# Swapping side chains in a nanobody against a lipocalin-like protein

The target is a lipocalin-like protein from Larkinella arboricola, or possibly one domain of it. Its binding site combines nonpolar side chains from strands and helices with loops carrying polar and acidic groups. None of these binders has been made or tested, so all structures and outcomes are computed predictions.

Target sequence: MRDIDFINRQYEVSYNIDSTKGMDSARIAGLLNAKTVLNFLEGGQGTVHTQWGMVSKDSSFNWKLQEDQLVINDQSYTVEKLFKGYKLKSDAEMLIFRQQP

Starting nanobody: QVQLQESGGGLVQPGGSLRLSCAASGDTYLINTIGWYRQSPGKQRELVATITRRGNTKHVYSVKGRFTISRENAKNAWYLQMNSLKPEDTGVYYCHATLYHFETSWGQGTQVTVSS

Backbone model:
Amino acid sequence: MRDIDFINRQYEVSYNIDSTKGMDSARIAGLLNAKTVLNFLEGGQGTVHTQWGMVSKDSSFNWKLQEDQLVINDQSYTVEKLFKGYKLKSDAEMLIFRQQP
Amino acid sequence: QVQLQESGGGLVQPGGSLRLSCAASGDTYLINTIGWYRQSPGKQRELVATITRRGNTKHVYSVKGRFTISRENAKNAWYLQMNSLKPEDTGVYYCHATLYHFETSWGQGTQVTVSS
């Protein structure tokens, strides 16, 4: 797994149901109904666009590859390649990156 | 959207104990993981311990067996119990949250000084 596998690529994030454990149903719906897209940039930088219906927010993140793990904002994920994306697992959550066009 | 406030720092003798608290406010349902970090003079900020929303904890080797991270049941508060304190534990302790949608939040910090 190399930096160039991520640089200049965009991924939509889907949260696994395990990521919602301990939430009430209204909060689960809010989490799962958000559309979150990550854009990976050079220099270990990235941008996040999150949309809830008509409202959206833009933010940034940092990232690096370390010992076969993807580290985002100091949180490490093991990465399993999928056909058009990745499955990421940490101690807190499991999520799917779906590659965008 | 999430604000964090630390408390419980202070001056303590070697071998003593302190309990740090982190209170969260705002959109606290977005909190995925809480971490305690510390920064000693002249050093980079370093991770001390984490606790996930699912209750999984991790502690760095230098504090394992001495420090315990925990969560207040049914509240938006977390603790770092620090026992058997050493002078090298001196520093500013920060509460940190990772949030859903790849956002983060930091507290202001609380000073811990371990000195005879």

Numbering runs sequentially along each chain and follows no antibody scheme. Every swap is in the binder, and each mutant is compared with the parent, the best design so far.

## Tyr29 to Thr

Does swapping Tyr29 to Thr in CDR1 gain or lose affinity? Neither; predicted affinity is about unchanged. Tyrosine rests against the target's Arg27, whereas threonine hydrogen-bonds to it. One contact seems to compensate for the other, and the parent stays.

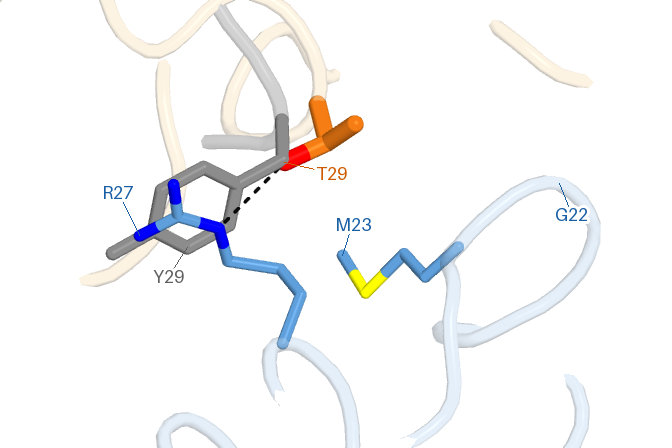
Tyr29 to Thr near target Gly22, Met23 and Arg27, with the old side chain gray, the new one orange and target residues blue. Throughout, dashed lines are the polar contacts of just the one model drawn; the text goes by what most predictions agree on, which may be fewer bonds.

## Asn32 to Tyr and Thr52 to Phe

What is the effect on binding of Asn32 to Tyr in CDR1 with Thr52 to Phe in CDR2? Strongly negative, by prediction. In the parent, Asn32 hydrogen-bonds to target Glu93, and Thr52 lies against target Asp91 and Ala92. The mutant cannot be placed reliably, perhaps because two new rings crowd the same loop.

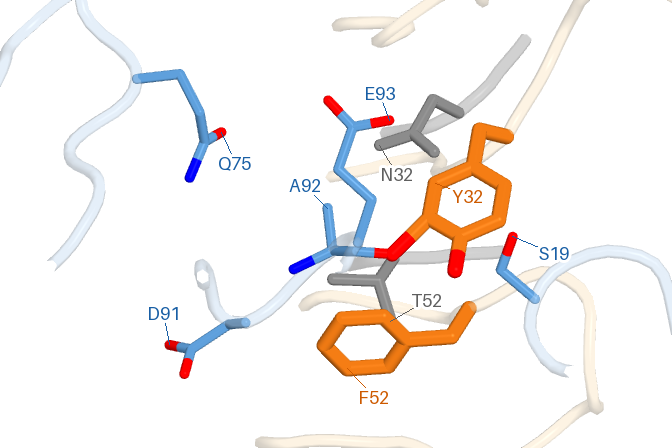
Asn32 to Tyr and Thr52 to Phe near target Asp91, Ala92 and Glu93.

## Tyr29 to Trp and Asn56 to Ser

Do Tyr29 to Trp and Asn56 to Ser push affinity up or down? Up, in the model. The larger ring keeps target Arg27 and also reaches Met23. In CDR2, Ser56 touches and hydrogen-bonds to target Asp91, where asparagine bonded to the backbone. Either swap could be responsible, and this mutant becomes the parent.

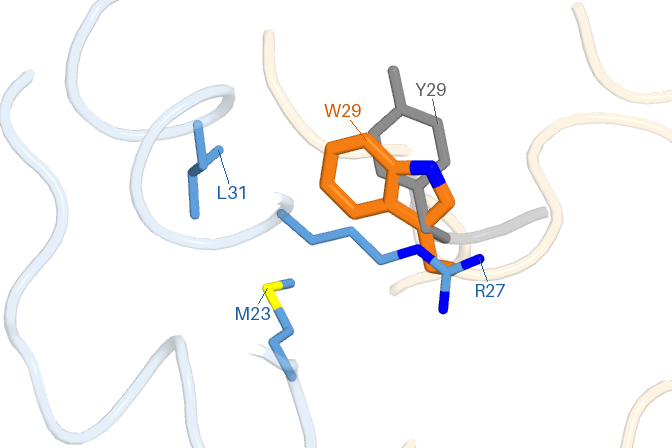
Tyr29 to Trp near target Met23, Arg27 and Leu31.

## Trp29 to Phe

Does Trp29 to Phe gain or lose affinity? It is predicted to lose affinity. Both rings lie against target Met23 and Arg27, so the contacts do not explain the drop. Trp29 stays.

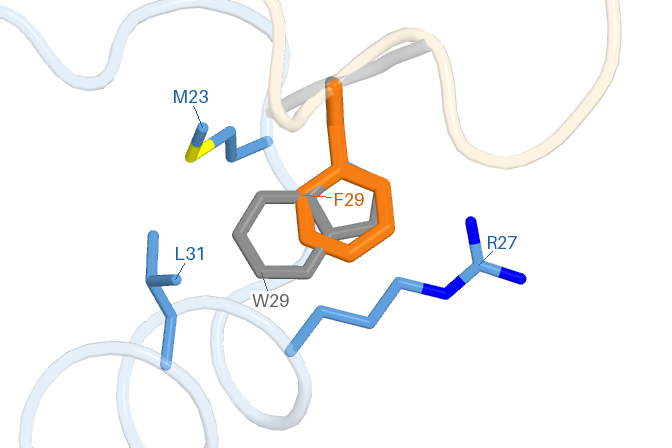
Trp29 to Phe near target Met23, Arg27 and Leu31.

## Ser56 to Asp and Tyr100 to Arg

How does Ser56 to Asp, together with Tyr100 to Arg in CDR3, affect binding? The computed effect is strongly negative. Asp56 replaces a hydrogen bond to target Asp91 with a nearby like charge. Arg100 keeps tyrosine's bond to the target's Ser19 backbone and its contact with Leu31, but loses Tyr15 and Met23. Repulsion and poorer packing may both contribute.

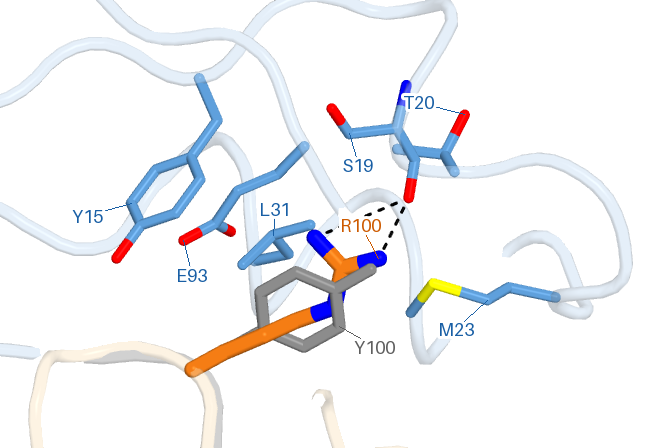
Tyr100 to Arg near target Tyr15, Ser19, Met23 and Leu31.

## Asn32 to Leu and His101 to Tyr

Which way do Asn32 to Leu and His101 to Tyr move affinity? Sharply up, the model predicts. Leu32 trades a hydrogen bond to target Glu93 for packing against Ala92 and Glu93.

In CDR3, Tyr101 keeps histidine's backbone bond to target Tyr15 and its contacts with Leu31 and Thr50. It gives up a bond to Thr36, but leans on the target's Trp52 and hydrogen-bonds to that residue and to the backbone of Gly30 and Leu31. A longer ring with a hydroxyl tip plausibly suits this mix of nonpolar surface and polar partners, though the gain belongs to the pair of swaps. Both enter the parent.

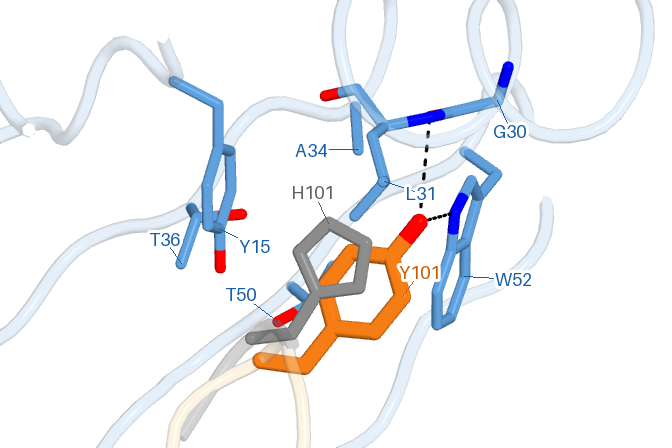
His101 to Tyr near target Gly30, Leu31, Thr50 and Trp52.

## Leu32 to Tyr and Tyr101 to Trp

Does a mutant with Leu32 to Tyr and Tyr101 to Trp gain or lose affinity? It loses a great deal of predicted affinity. Tyr32 adds contacts, including hydrogen bonds to target Tyr77 and Glu93. Trp101 spreads onto target Tyr15, Ala34 and Thr36, but forfeits the bonds to Gly30, Leu31 and Trp52. Extra bulk may be a poor substitute for those bonds.

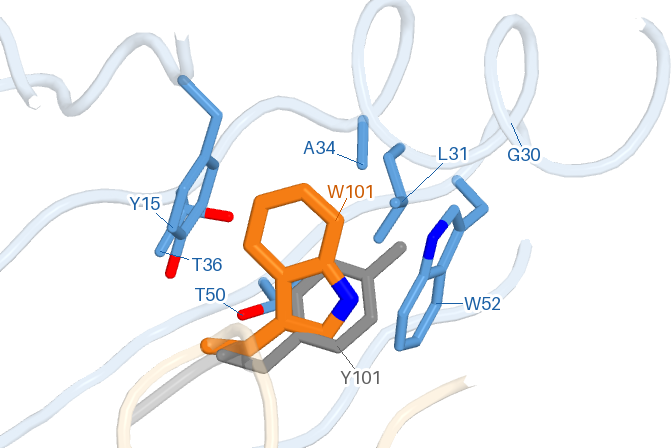
Tyr101 to Trp near target Gly30, Leu31, Ala34 and Trp52.

## Leu32 to Gly and Tyr101 to His

What do Leu32 to Gly and Tyr101 to His do to binding? The modelled effect is strongly negative. With no side chain, Gly32 only grazes target Ala92 and leaves Glu93. His101 regains the bond to target Thr36 but lacks tyrosine's bonds to Gly30, Leu31 and Trp52. Either loss could matter.

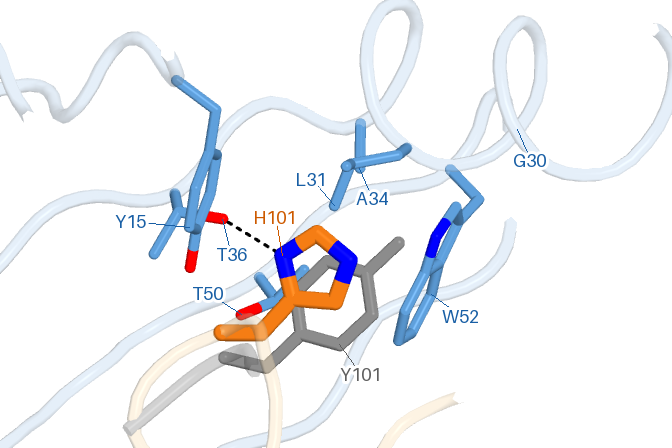
Tyr101 to His near target Leu31, Thr36, Thr50 and Trp52.

## Ser56 to Ala and Thr98 to Ser

Is affinity pushed up or down by Ser56 to Ala with Thr98 to Ser? Down, by prediction. Lacking serine's hydroxyl, Ala56 hardly reaches target Asp91. In CDR3, Ser98 leaves target Gln75 to touch Asn73 and bond to its backbone. That new bond apparently fails to offset what the two smaller side chains give up.

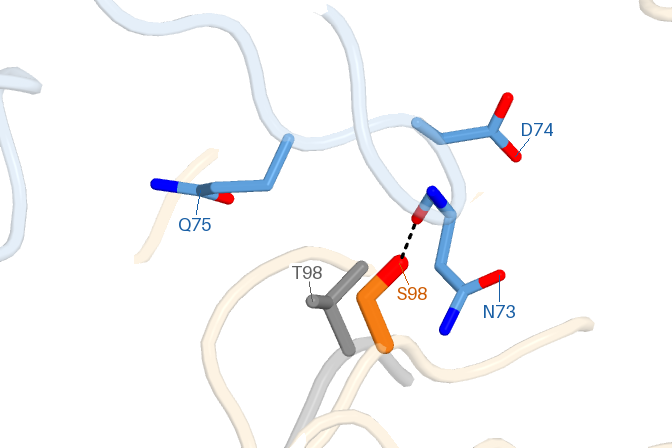
Thr98 to Ser near target Asn73, Asp74 and Gln75.

## Thr33 to Pro

Does Thr33 to Pro in CDR1 gain or lose affinity? It is expected to lose a lot. Proline touches target Gln75 but cannot form threonine's hydrogen bond to it, and the binder's neighboring Leu32 slips off target Glu93. Proline restricts the backbone and has no amide hydrogen, so it may distort the loop.

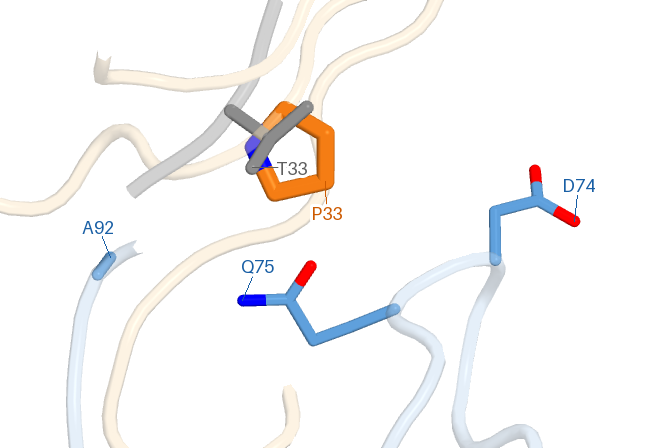
Thr33 to Pro near target Asp74, Gln75 and Ala92.

## Thr33 to Ile and Tyr100 to Ile

What is the effect of Thr33 to Ile with Tyr100 to Ile? Strongly negative in the model, which finds no dependable arrangement for the complex. The swaps remove the hydroxyl that bonds to target Gln75 and the ring that covers target Tyr15, Met23 and Leu31. Their separate costs are unknown.

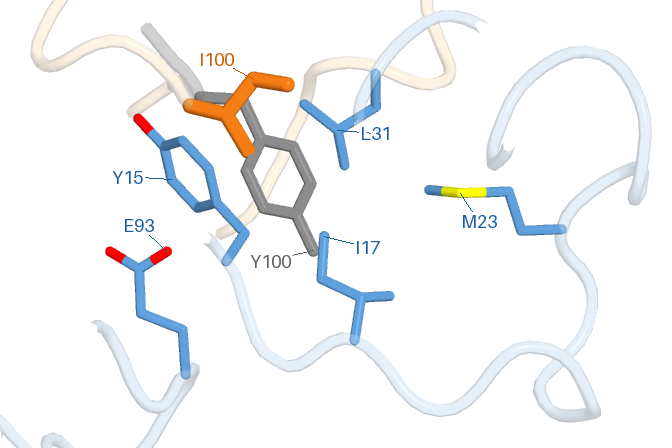
Tyr100 to Ile near target Tyr15, Met23 and Leu31.

## Tyr101 to Gln and Phe102 to Val

Do Tyr101 to Gln and Phe102 to Val raise or lower affinity? They lower predicted affinity steeply. Gln101 retains only the backbone bond to target Tyr15 and contact with Leu31. The parent's Phe102, also in CDR3, fills a largely nonpolar pocket of target Val13, Thr36, Leu38, Val48, Ile72 and Leu95. Valine meets only Leu38 and Phe61, probably leaving much of that pocket empty.

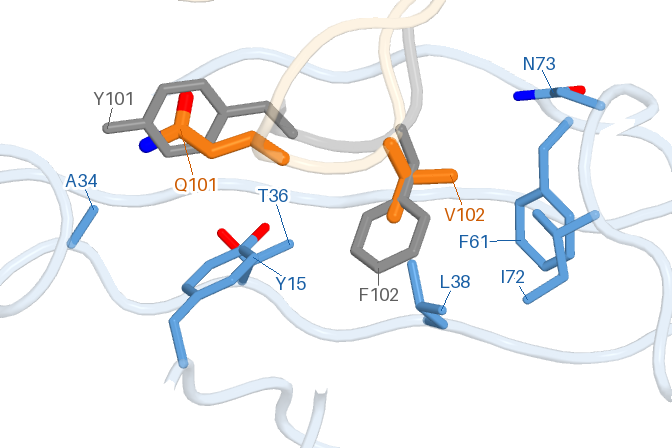
Tyr101 to Gln and Phe102 to Val near target Tyr15, Leu38, Phe61 and Ile72.

## Trp29 to Val and Thr33 to Pro

Is affinity gained or lost with Trp29 to Val and Thr33 to Pro? Much is lost, by prediction, and the mutant's position on the target is uncertain. Valine removes the ring that spans target Met23, Arg27 and Leu31. Pro33, which cannot bond to target Gln75, is already very costly alone, so valine's share is unclear.

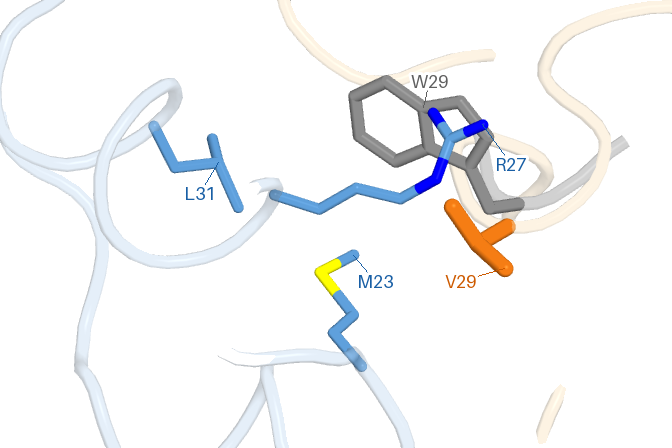
Trp29 to Val near target Met23, Arg27 and Leu31.

## Phe102 to Pro

How does Phe102 to Pro affect binding? The computed effect is strongly negative, with no trustworthy model of the complex. Phenylalanine fills the pocket around target Leu38 and Ile72 while its backbone bonds to target Asn73. Proline is much smaller and constrains the backbone, so it probably disrupts both roles.

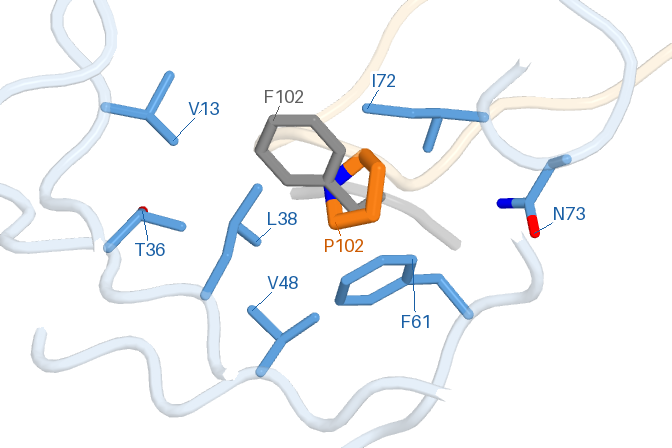
Phe102 to Pro near target Val13, Leu38, Ile72 and Asn73.

## Ser56 to Phe and Phe102 to Gln

Do Ser56 to Phe and Phe102 to Gln send affinity up or down? Far down, in the model. Phe56 touches target Asp91, as serine does. Gln102 keeps the backbone bond to target Asn73, but of the pocket residues it meets only Leu38. A polar amide in this greasy space is the likelier problem, although the swaps are not separated.

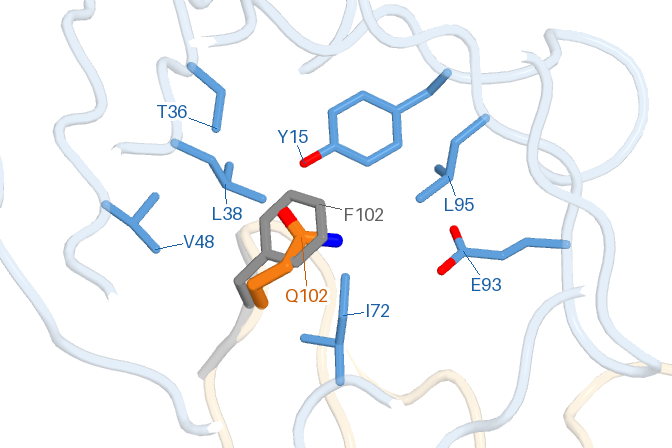
Phe102 to Gln near target Leu38, Val48, Ile72 and Leu95.

## Thr33 to Val

Does Thr33 to Val gain or lose affinity? Neither; modelled affinity is about the same, and Thr33 stays. Valine has threonine's shape without its hydroxyl, so it loses the bond to target Gln75 and just brushes Gln75 and Ala92. That bond seems dispensable, which suggests that proline's cost comes from the backbone.

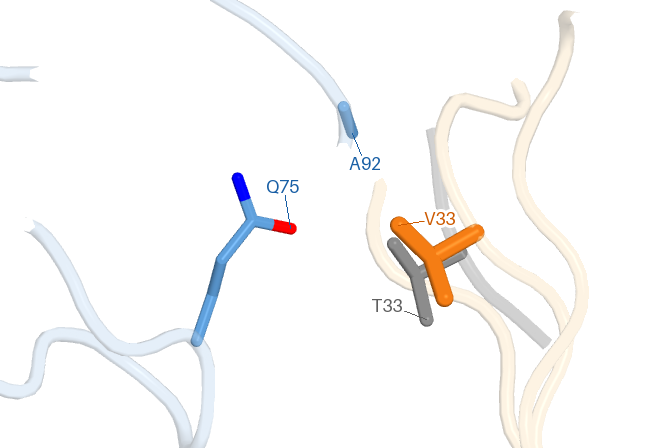
Thr33 to Val near target Gln75 and Ala92.

## Trp29 to Gln

What is the effect of Trp29 to Gln on binding? Positive, by prediction. Glutamine loses target Leu31 but still lies along Met23 and Arg27, and it hydrogen-bonds to both the side chain and backbone of Asp24. The binder's Asp27 also gains a salt bridge to the target's Arg27, while its Ser56 leaves target Asp91. The added polar contacts probably outweigh the lost packing, and this mutant becomes the parent.

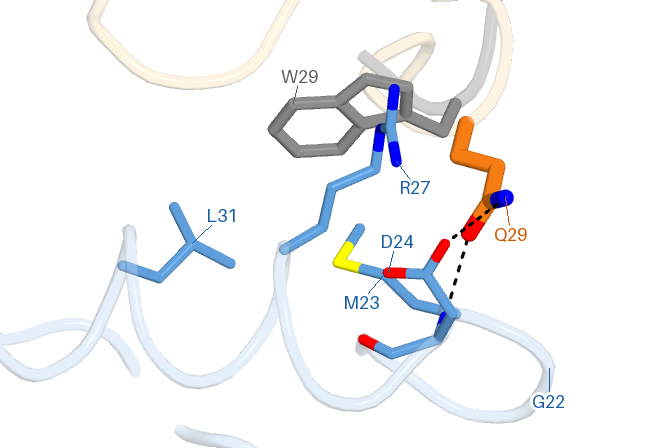
Trp29 to Gln near target Met23, Asp24, Arg27 and Leu31.

## Thr33 to Ala and Tyr100 to Ser

Which way do Thr33 to Ala and Tyr100 to Ser push affinity? Steeply down, the model predicts. Ala33 loses the bond to target Gln75 and scarcely reaches it. Ser100 bonds to target Arg27, but gives up tyrosine's bonds to Ser19 and its packing against Tyr15, Met23 and Leu31.

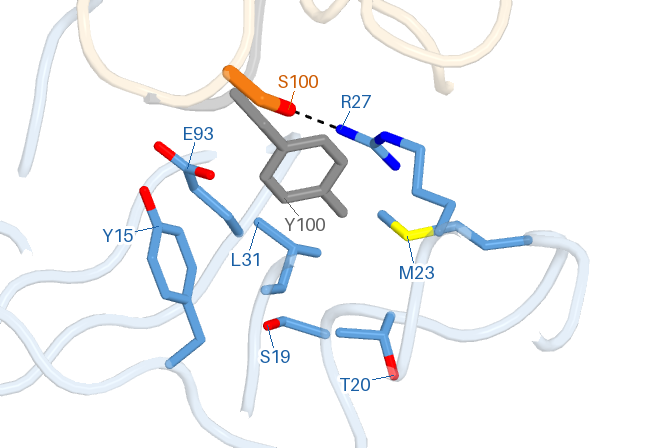
Tyr100 to Ser near target Tyr15, Ser19, Met23, Arg27 and Leu31.

## Tyr100 to Ser

Does Tyr100 to Ser alone gain or lose affinity? It loses predicted affinity, though less than with Ala33. Serine makes only glancing contact with target Met23 and Leu31, and the binder's Tyr101 loses its backbone bond to target Tyr15. The ring at position 100 may therefore support its neighbor as well as cover the target. The milder loss also implies that Ala33 carries a cost of its own.

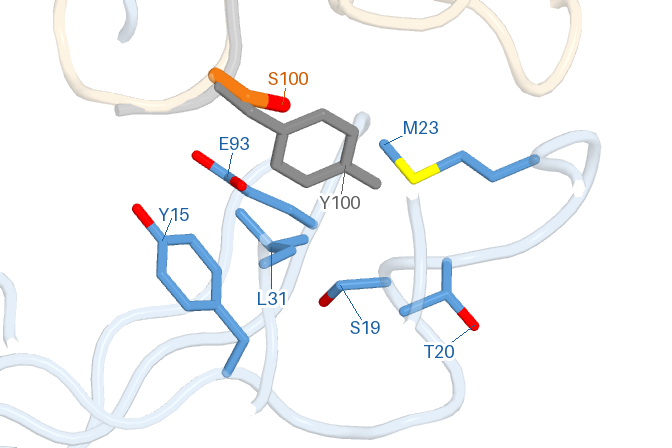
Tyr100 to Ser near target Tyr15, Ser19, Met23 and Leu31.

## The resulting design

The best design is the Trp29 to Gln mutant. Relative to the start, it carries Tyr29 to Gln, Asn32 to Leu, Asn56 to Ser and His101 to Tyr. It is predicted to bind far better, and its interface is modelled with confidence.

Final sequence: QVQLQESGGGLVQPGGSLRLSCAASGDTQLILTIGWYRQSPGKQRELVATITRRGSTKHVYSVKGRFTISRENAKNAWYLQMNSLKPEDTGVYYCHATLYYFETSWGQGTQVTVSS

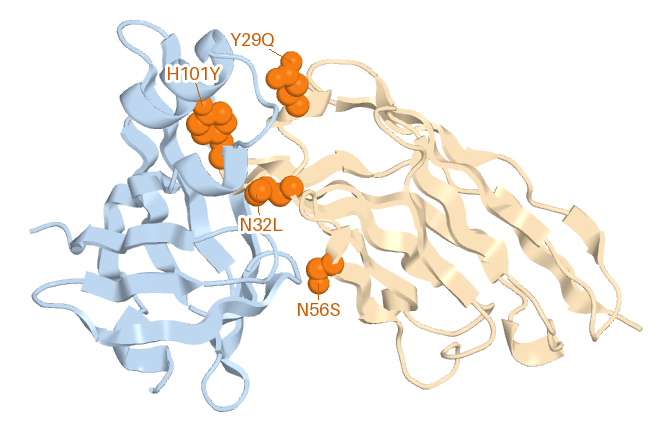
The whole final complex, with the target pale blue, the binder pale orange and side chains that differ from the start as orange spheres.

## What this target wants from a binder

The predictions favor three consecutive aromatic residues in CDR3. Tyr100 covers target Tyr15, Met23 and Leu31 and bonds to Ser19. Tyr101 combines packing with hydrogen bonds to target Gly30, Leu31 and Trp52. Phe102 fills the nonpolar pocket around target Leu38 and Ile72. Every mutant that replaces one of these fares worse, although most carry a second swap.

In CDR1, the predictions favor glutamine at 29, long enough to lie along target Met23 and Arg27 and polar enough to bond to Asp24. They also favor leucine at 32, seen only alongside Tyr101, and a small branched threonine or valine at 33. Salt bridges from binder Asp27, Lys58 and Glu103 to target Arg27, Asp91 and Lys57, respectively, support the modelled interface, though these binder positions are never varied.

The predictions argue most directly against proline at 33 or 102 and against shrinking Tyr100 to serine. On the weaker evidence of paired swaps, they also discourage tyrosine or glycine at 32, a small or polar side chain at 102, and an acidic residue at 56 beside the target's Asp91.